The target is an HD domain-containing protein from a marine sediment metagenome, and this sequence may be just one domain of it: MTKRDFIRMAKWISENTSADEEWAHIRASHIKFVCHIAEEAEKLQGNRKVFEKELFLRAIVHYDKERKTEK

The starting binder is a nanobody (VHH) of 120 residues: QVQLVETGGGLVQAGGSLRLSCAASGNIFSINEMGWFRQAPGKQRELVAAISIVGIEAYADSVKGRFTISRDNTKGSVYLQMNSLKPEDTAVYYCAAHVSGPGRPGVTYWGRGTQVTVSS

Here is the predicted structure of the unmutated complex.
Amino acid sequence: MTKRDFIRMAKWISENTSADEEWAHIRASHIKFVCHIAEEAEKLQGNRKVFEKELFLRAIVHYDKERKTEK
Amino acid sequence: QVQLVETGGGLVQAGGSLRLSCAASGNIFSINEMGWFRQAPGKQRELVAAISIVGIEAYADSVKGRFTISRDNTKGSVYLQMNSLKPEDTAVYYCAAHVSGPGRPGVTYWGRGTQVTVSS
């Protein structure tokens, strides 16, 4: 898995889940799933690190803001 | 617009089961997330269970292992199977759907609610 794959996942989460507090559990579950996949991918790729959780979370917020400004 | 109608509430003895159903109508293909929330008298509305368009589920800790959410995206329907019911599960249960699209902030639509009463 590549950094581009994780960027695509962040965009998908922004588009398909809510940032609203009422729905926070479901977005958190999606983020947890991505973190699990990234952890398993690092084991398979010889611990080559391509996933940074903080950057992933910031990417989700970035795409949330882009959607508000209508592209 | 999305309209939501809940059915399946009622009175049940502790340890019993109920199945809630929610039918969505209107712009159902814009629904990203569906779920069930509940509100007991004097308490804030709380999440019970939610399910995403790809079937990832989330549950409140108090219902894990007892409640199961499921979804039919083609019908715009969501279901809550409630097993091993306890008196503390007594509440009004609301169906909810979250809708968003390109360039639009998300909106949550709410059903009118269905009463669930669990007697001891």

The site of interest on the target is largely helical. It includes Trp12 and Ser14 to Asn16, loop residues Thr17, Ser18, Glu22 and Trp23, a helical stretch from His25 to Phe33, and Arg67. Residues are numbered sequentially along each chain, so nanobody positions follow no antibody numbering scheme. All structures and effects on binding here are a model's presumably reasonable guesses, and none has been measured. Each variant is built on and compared with the best design so far, called the parent sequence. At the outset this is the starting nanobody, which the model cannot place on the target with confidence.

The first variant carries p.Ser52Thr in the binder's CDR2, where the serine has no contacts we can assign. Due to this substitution, the predicted interaction is undermined, and the parent is kept. Threonine retains the hydroxyl and adds a methyl branch, but the variant has no dependable placement either, so no contact explains the decline.

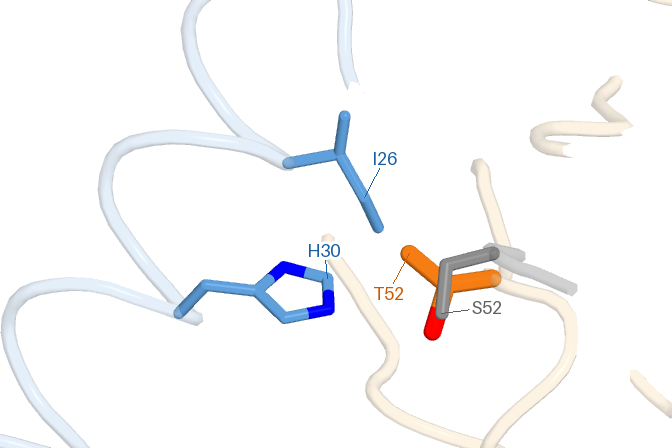
Binder p.Ser52Thr near target Ile26 and His30, with the old side chain gray, the new one orange and target residues blue, as in all the close-ups. These views use one predicted model apiece and draw its polar contacts as dashes; the description keeps to bonds found in a majority of the models.

In CDR3, p.Gly103Glu puts an acidic side chain on a glycine with no known contacts. Compared with the parent sequence, it is predicted to roughly preserve affinity, and it is not adopted. Glu103 only grazes target Arg67, Glu70 and Lys71, probably too lightly for its charge to matter.

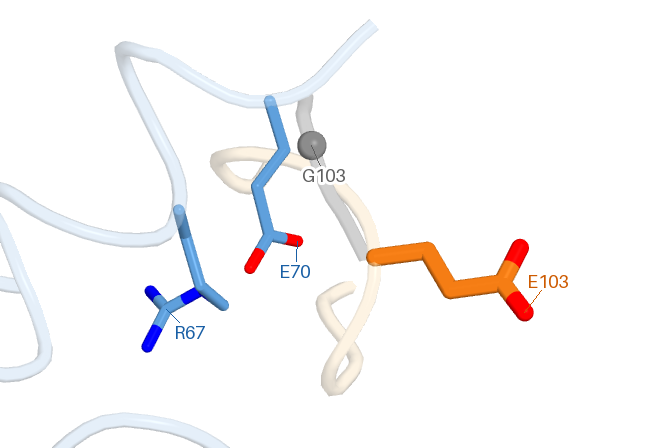
Binder p.Gly103Glu with target Arg67 and Glu70.

The pair p.Arg104Tyr and p.Gly106Val changes two more CDR3 residues whose partners are undefined. Relative to the parent, modelled binding stays about the same, and both are set aside. Tyr104 finds no lasting partner, and Val106 merely brushes target Arg67. Hydrophobic surface helps mainly when it is buried, and little seems to be buried here.

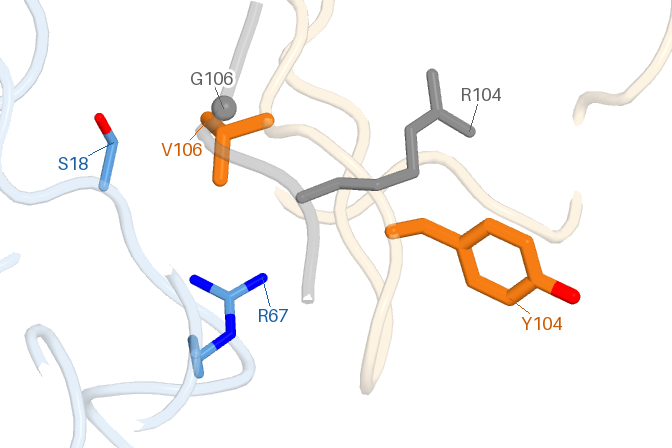
Binder p.Arg104Tyr and p.Gly106Val with target Ser18 and Arg67.

Also in CDR3, p.His98Leu and p.Ser100Glu introduce an aliphatic side chain and a negative charge, again at positions without assignable contacts. With these substitutions the computed interaction is weakened, so the parent stays. The variant's position on the target remains uncertain, and we cannot say which change is responsible.

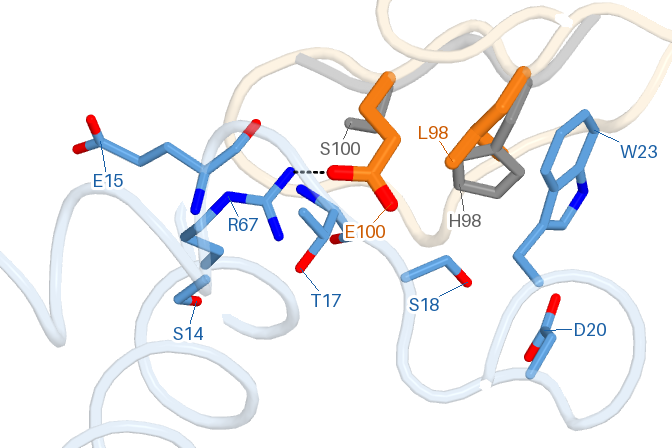
Binder p.His98Leu and p.Ser100Glu with target Ser14, Glu15, Thr17, Ser18, Trp23 and Arg67.

The substitution p.Gly103Asp tries a shorter acid at the CDR3 glycine, still without contacts in the parent. It is predicted to leave affinity much as it was, and is not retained. Asp103 makes no persistent contact with the target. Taken with the glutamate result, this suggests that an acid here has little to offer.

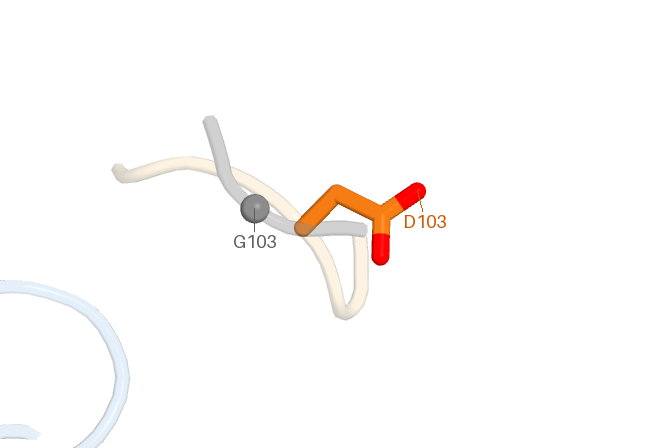
Binder p.Gly103Asp, with the old binder laid onto the new pose and no target residue near enough to draw.

The next variant combines p.His98Phe and p.Gly106Arg, at CDR3 positions that have no established partners in the parent. Predicted binding improves greatly, and this variant becomes the parent sequence. Phe98 lies against target Thr17, Ser18 and Trp23. Arg106 hydrogen-bonds to the backbone of target Ser14, Glu15 and Thr17 and rests against Arg67, despite the nearby positive charges of Arg27 and Arg67.

The chemistry plausibly suits the site in two ways. A phenyl ring offers a broad nonpolar face to a tryptophan, and a guanidinium group can donate hydrogen bonds to the carbonyls left exposed where a helix ends. Since the substitutions arrive together, neither can be given the credit alone.

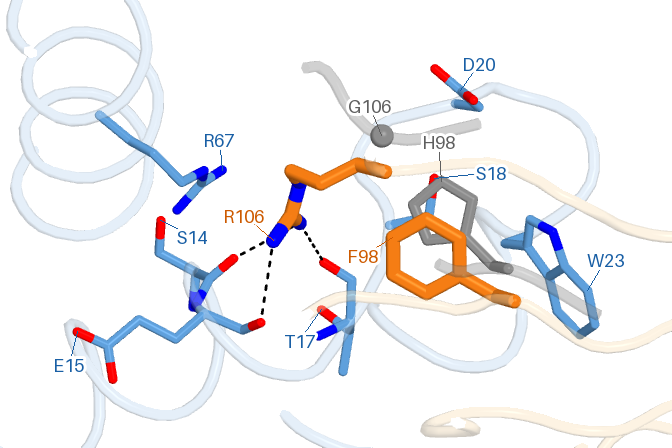
Binder p.His98Phe and p.Gly106Arg with target Ser14, Glu15, Thr17, Ser18, Trp23 and Arg67.

Now consider p.Phe98Trp with p.Thr108His. In the parent, binder Phe98 contacts target Thr17, Ser18 and Trp23, while Thr108, also in CDR3, both hydrogen-bonds to Trp23 and leans on it. Due to this pair, the modelled interaction is severely undermined, and both are rejected. The model can no longer settle on a binding arrangement. Both replacements are larger, so crowding around Trp23 is a reasonable guess, though either could be the cause.

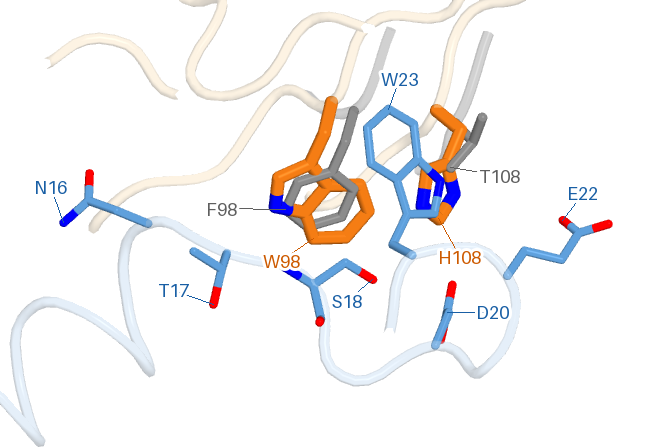
Binder p.Phe98Trp and p.Thr108His with target Thr17, Ser18, Glu22 and Trp23.

Together, p.Ser100Arg and p.Arg106Gly move an arginine along CDR3. Binder Ser100 hydrogen-bonds to the backbone of target Glu15, and Arg106 holds the backbone of Ser14, Glu15 and Thr17 while touching Arg67. Compared with the parent, the move is predicted to reduce affinity, and it is dropped. Arg100 takes over those backbone bonds and the contact with Arg67, but Gly106 has no steady partner and binder Phe98 loses touch with target Thr17. Reaching the same groups from another position may shift the loop at its neighbors' expense.

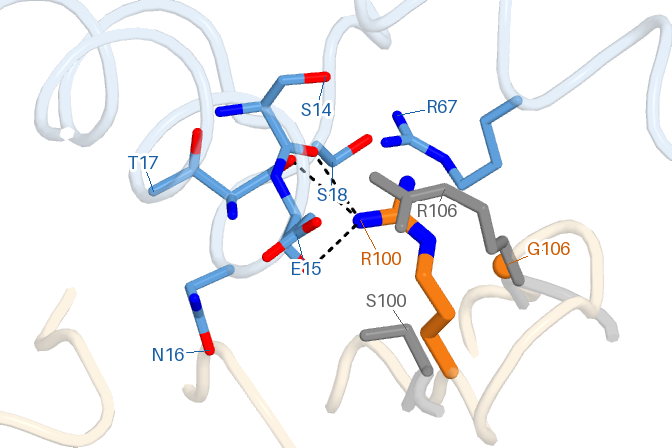
Binder p.Ser100Arg and p.Arg106Gly with target Ser14, Glu15, Thr17 and Arg67.

In CDR1, p.Met34Glu replaces a methionine that only skims target Trp23. Computed binding persists essentially unchanged, and the parent is retained. Glu34 has the same faint contact, which suggests that this side chain contributes little to the interface.

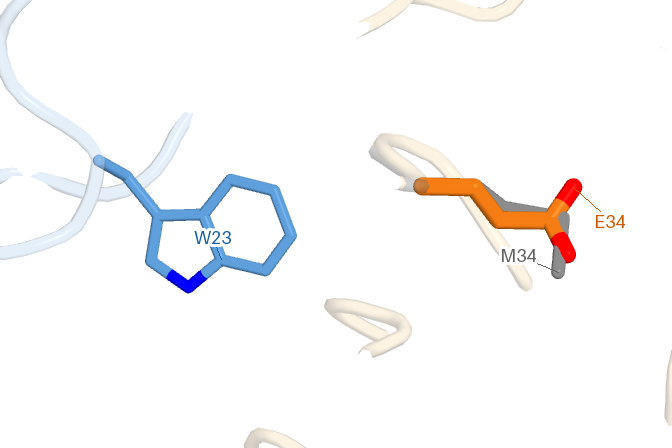
Binder p.Met34Glu with target Trp23.

The substitutions p.Ala96Phe and p.Gly101Pro both fall in CDR3, where Ala96 sits against target Trp23 and Gly101 has no regular contact. With them, the predicted interaction is badly weakened, and the variant is discarded. It has no reliable placement. A phenyl ring may not fit where a methyl group meets Trp23, or proline may forbid a backbone shape that glycine allows.

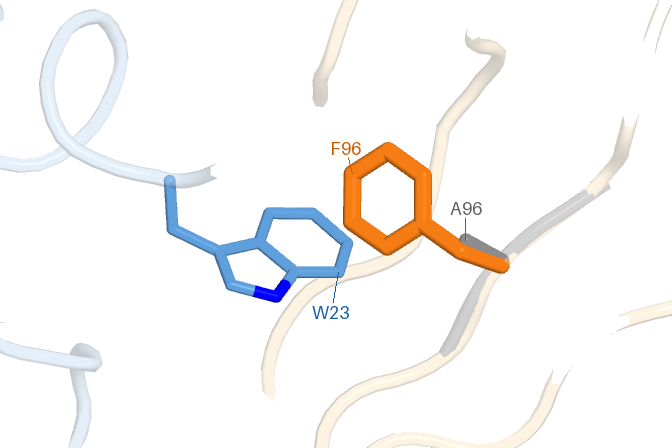
Binder p.Ala96Phe, laid onto the parent's pose, with target Trp23.

In CDR2, p.Ser52Arg and p.Ala58Met lengthen two small residues. Ser52 touches target Ile26 and hydrogen-bonds to His30, and Ala58 lies against His25 and Ile26. The pair is predicted to reduce affinity sharply, so the parent stands. The model again fails to place the nanobody convincingly. Small side chains probably let CDR2 lie close to this helix, an inference consistent with the earlier decline for threonine at position 52.

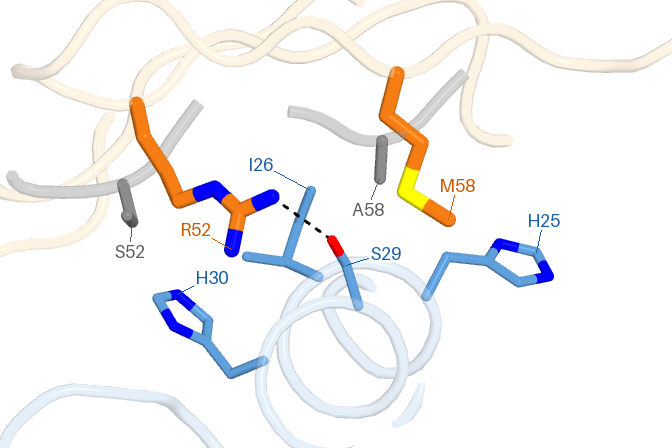
Binder p.Ser52Arg and p.Ala58Met with target His25, Ile26, Ser29 and His30.

The substitution p.Glu33Leu alters a CDR1 glutamate that contacts target Thr17, Trp23 and Ile26 and hydrogen-bonds to the backbone of Ser18. Modelled binding improves, and the leucine is carried into the new parent. Leu33 keeps the packing against Thr17, Trp23 and Ile26 but gives up the hydrogen bond. Burying a carboxylate among largely nonpolar neighbors means stripping away its water, and escaping that cost probably outweighs the lost bond.

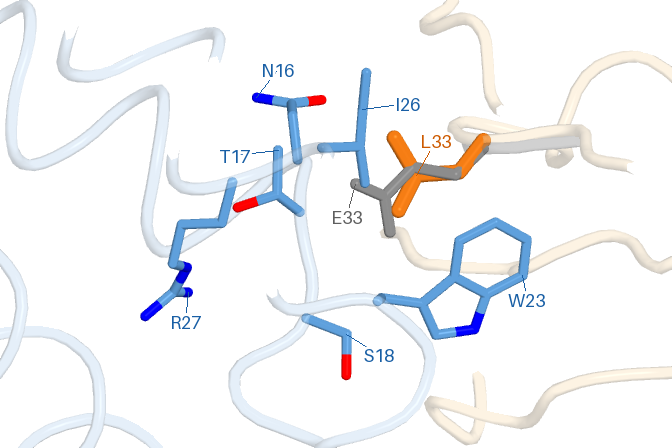
Binder p.Glu33Leu with target Thr17, Ser18, Trp23 and Ile26.

Back in CDR3, p.Arg104His is paired with p.Thr108Ser. Arg104 has no stable contact, whereas Thr108 packs against target Trp23 and hydrogen-bonds to it. Under these substitutions the predicted interaction is largely undisturbed, and neither is kept. His104 also stays clear of the target, and Ser108 retains the hydrogen bond without the packing. The threonine's methyl group therefore appears dispensable.

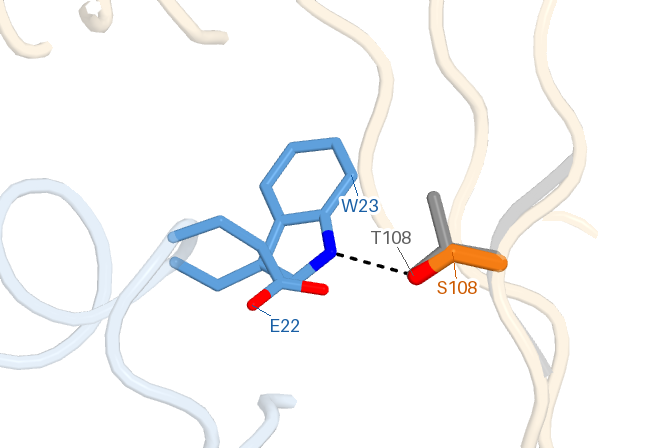
Binder p.Thr108Ser with target Glu22 and Trp23.

Another variant joins p.Asn32Lys with p.Met34Glu in CDR1. Asn32 touches target Asn16 and hydrogen-bonds to it, while Met34 has only its glancing contact with Trp23. Compared with the parent sequence, the pair is predicted to enhance affinity, and both substitutions are carried forward. Lys32 lies against Asn16 without the hydrogen bond, Glu34 still just grazes Trp23, and binder Ile53 in CDR2 gains contact with target Trp12.

Because p.Met34Glu alone made little difference in an earlier parent, the lysine is the likelier contributor. Its own contacts do not explain the gain, which may come from a small repositioning that brings Ile53 onto Trp12.

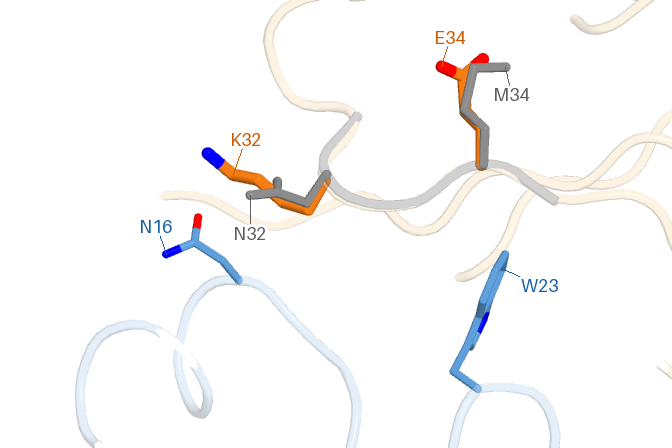
Binder p.Asn32Lys and p.Met34Glu with target Asn16 and Trp23.

With p.Leu33Pro, proline replaces the CDR1 leucine that nestles against target Thr17, Trp23 and Ile26. Predicted binding deteriorates markedly, and leucine stays. No trustworthy arrangement of the complex remains. Proline is nonpolar too, but it has less reach and lacks a backbone NH, so it may both leave a gap and distort the nanobody's backbone.

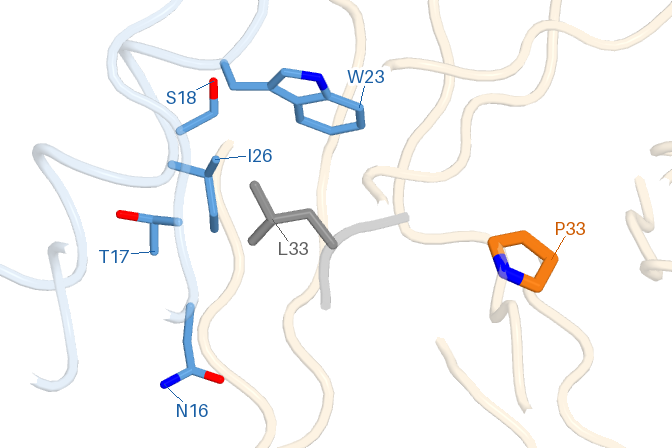
Binder p.Leu33Pro, laid onto the parent's pose, with target Thr17, Trp23 and Ile26.

The pair p.Ile56Tyr and p.Glu57Asn changes adjacent CDR2 residues. Ile56 rests on target Ser29, His30 and Phe33, and Glu57 lightly touches Ile26 and Ser29. Due to these substitutions, the computed interaction is strongly undermined, and they are not adopted. Tyr56 still meets His30 and Phe33 but no longer packs against Ser29, to which Asn57 now makes a backbone hydrogen bond. A flat ring may fit this helix face less well than isoleucine, although these modest contact changes hardly account for so large a drop.

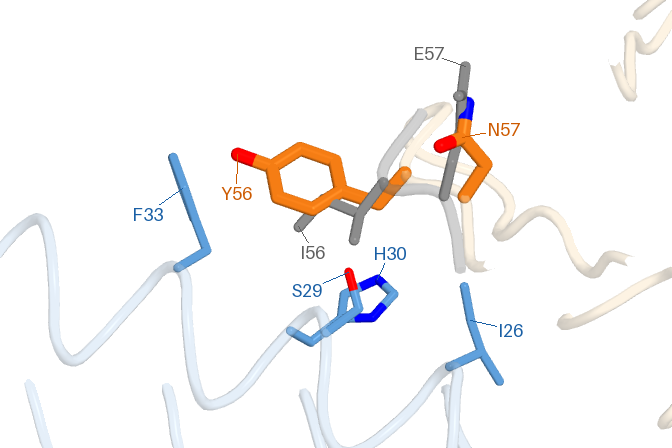
Binder p.Ile56Tyr and p.Glu57Asn with target Ile26, Ser29, His30 and Phe33.

The substitutions p.Ala50Pro and p.Arg106Ser affect CDR2 and CDR3. Ala50 sits against target Trp23 and Ile26, and Arg106 bonds to the backbone of Ser14, Glu15 and Thr17 beside Arg67. Together they are predicted to lower affinity greatly, and the parent is unchanged. The variant cannot be docked with confidence. Serine is probably too short to replace the arginine's bonds, and proline may disturb the strand at position 50, but the two effects cannot be separated.

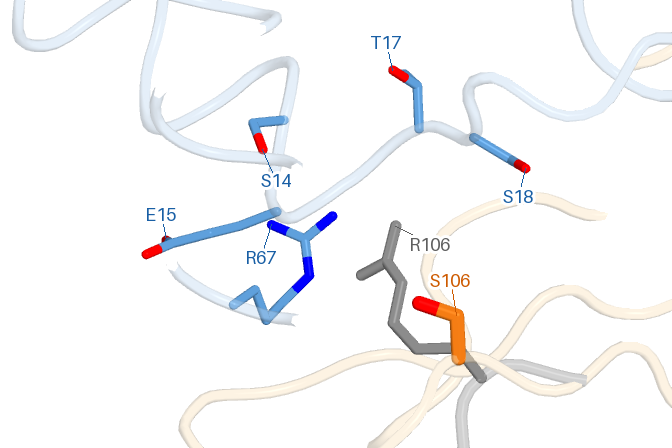
Binder p.Arg106Ser with target Ser14, Glu15, Thr17 and Arg67.

In CDR2, p.Val54Ile adds one carbon to a side chain that contacts target Trp12. Modelled binding holds about level, and valine is kept. Ile54 maintains that contact and also reaches target His30. There seems to be spare room here, but an extra contact need not bring a predicted gain.

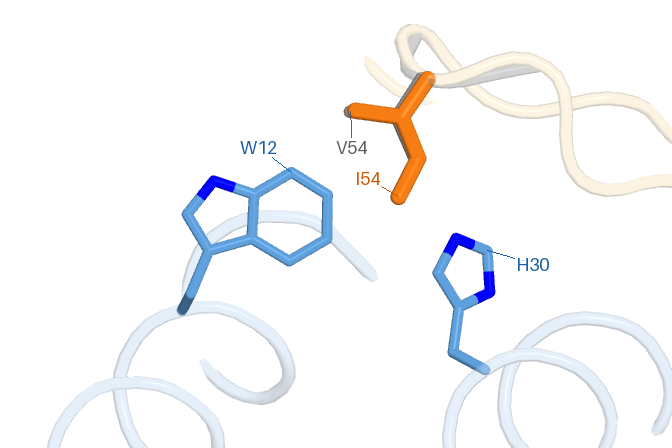
Binder p.Val54Ile with target Trp12 and His30.

Also in CDR2, p.Ala50Phe comes with p.Tyr59Asn. Ala50 contacts target Trp23 and Ile26, and Tyr59 forms a backbone hydrogen bond with His25. With this pair, the predicted interaction is much weakened, and the parent is retained. The model finds no convincing placement. Asparagine could in principle keep a backbone bond, so suspicion falls more on phenylalanine crowding the alanine's space, though neither change is tested alone.

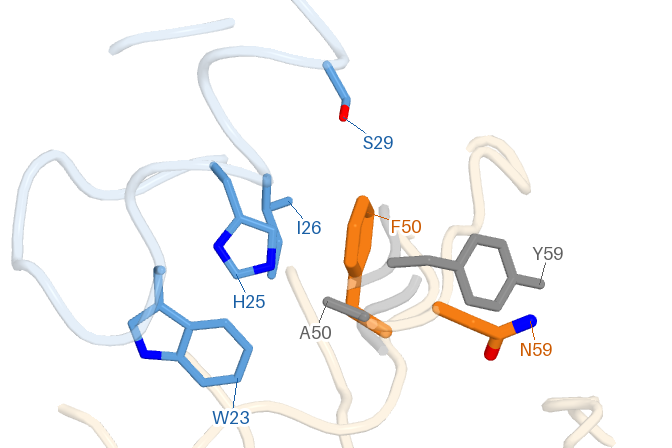
Binder p.Ala50Phe and p.Tyr59Asn with target Trp23, His25, Ile26 and Ser29.

The best design overall carries p.Asn32Lys, p.Glu33Leu, p.Met34Glu, p.His98Phe and p.Gly106Arg. It has a confidently modelled interface and is predicted to bind far better than the starting nanobody.

Its sequence is: QVQLVETGGGLVQAGGSLRLSCAASGNIFSIKLEGWFRQAPGKQRELVAAISIVGIEAYADSVKGRFTISRDNTKGSVYLQMNSLKPEDTAVYYCAAFVSGPGRPRVTYWGRGTQVTVSS

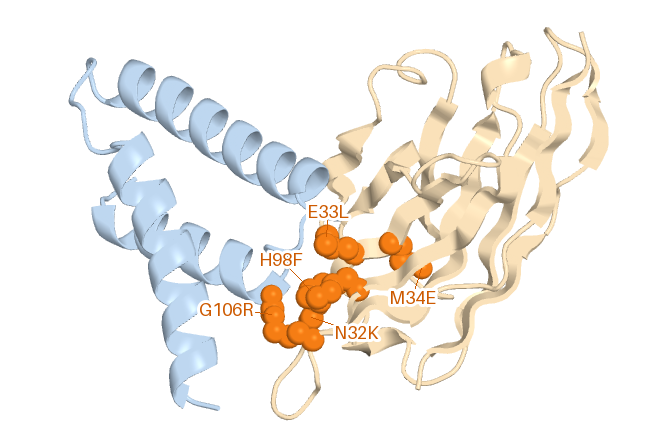
The whole final complex, with the target pale blue, the binder pale orange and side chains that differ from the start as orange spheres.

For this target, the predictions favor a close, mostly nonpolar fit around Trp23 and Ile26. On the binder, that means leucine at 33, phenylalanine at 98, small residues at 50, 58 and 96, and threonine or serine at 108 to hydrogen-bond with Trp23. Framework residues extend this surface, with Phe37 on target Glu22 and Trp23, and Leu47 on His25.

Where the target's helix ends at Ser14 to Thr17, the predictions favor hydrogen-bond donors to its backbone, supplied by binder Arg106 and Ser100, with Lys32 alongside target Asn16. In CDR2 they favor Ser52 bonding to target His30, a backbone bond from position 59 to His25, and branched aliphatic residues: Ile53 and valine or isoleucine at 54 against Trp12, and Ile56 against Ser29, His30 and Phe33. Binder positions 34, 103 and 104 appear tolerant of the changes tried.

The predictions disfavor an acid or proline at binder position 33, and moving the arginine from 106 to 100. They also caution against proline at 50 or 101 and bulkier side chains at 50, 52, 56, 58, 96, 98 and 108, although most of that evidence comes from paired substitutions.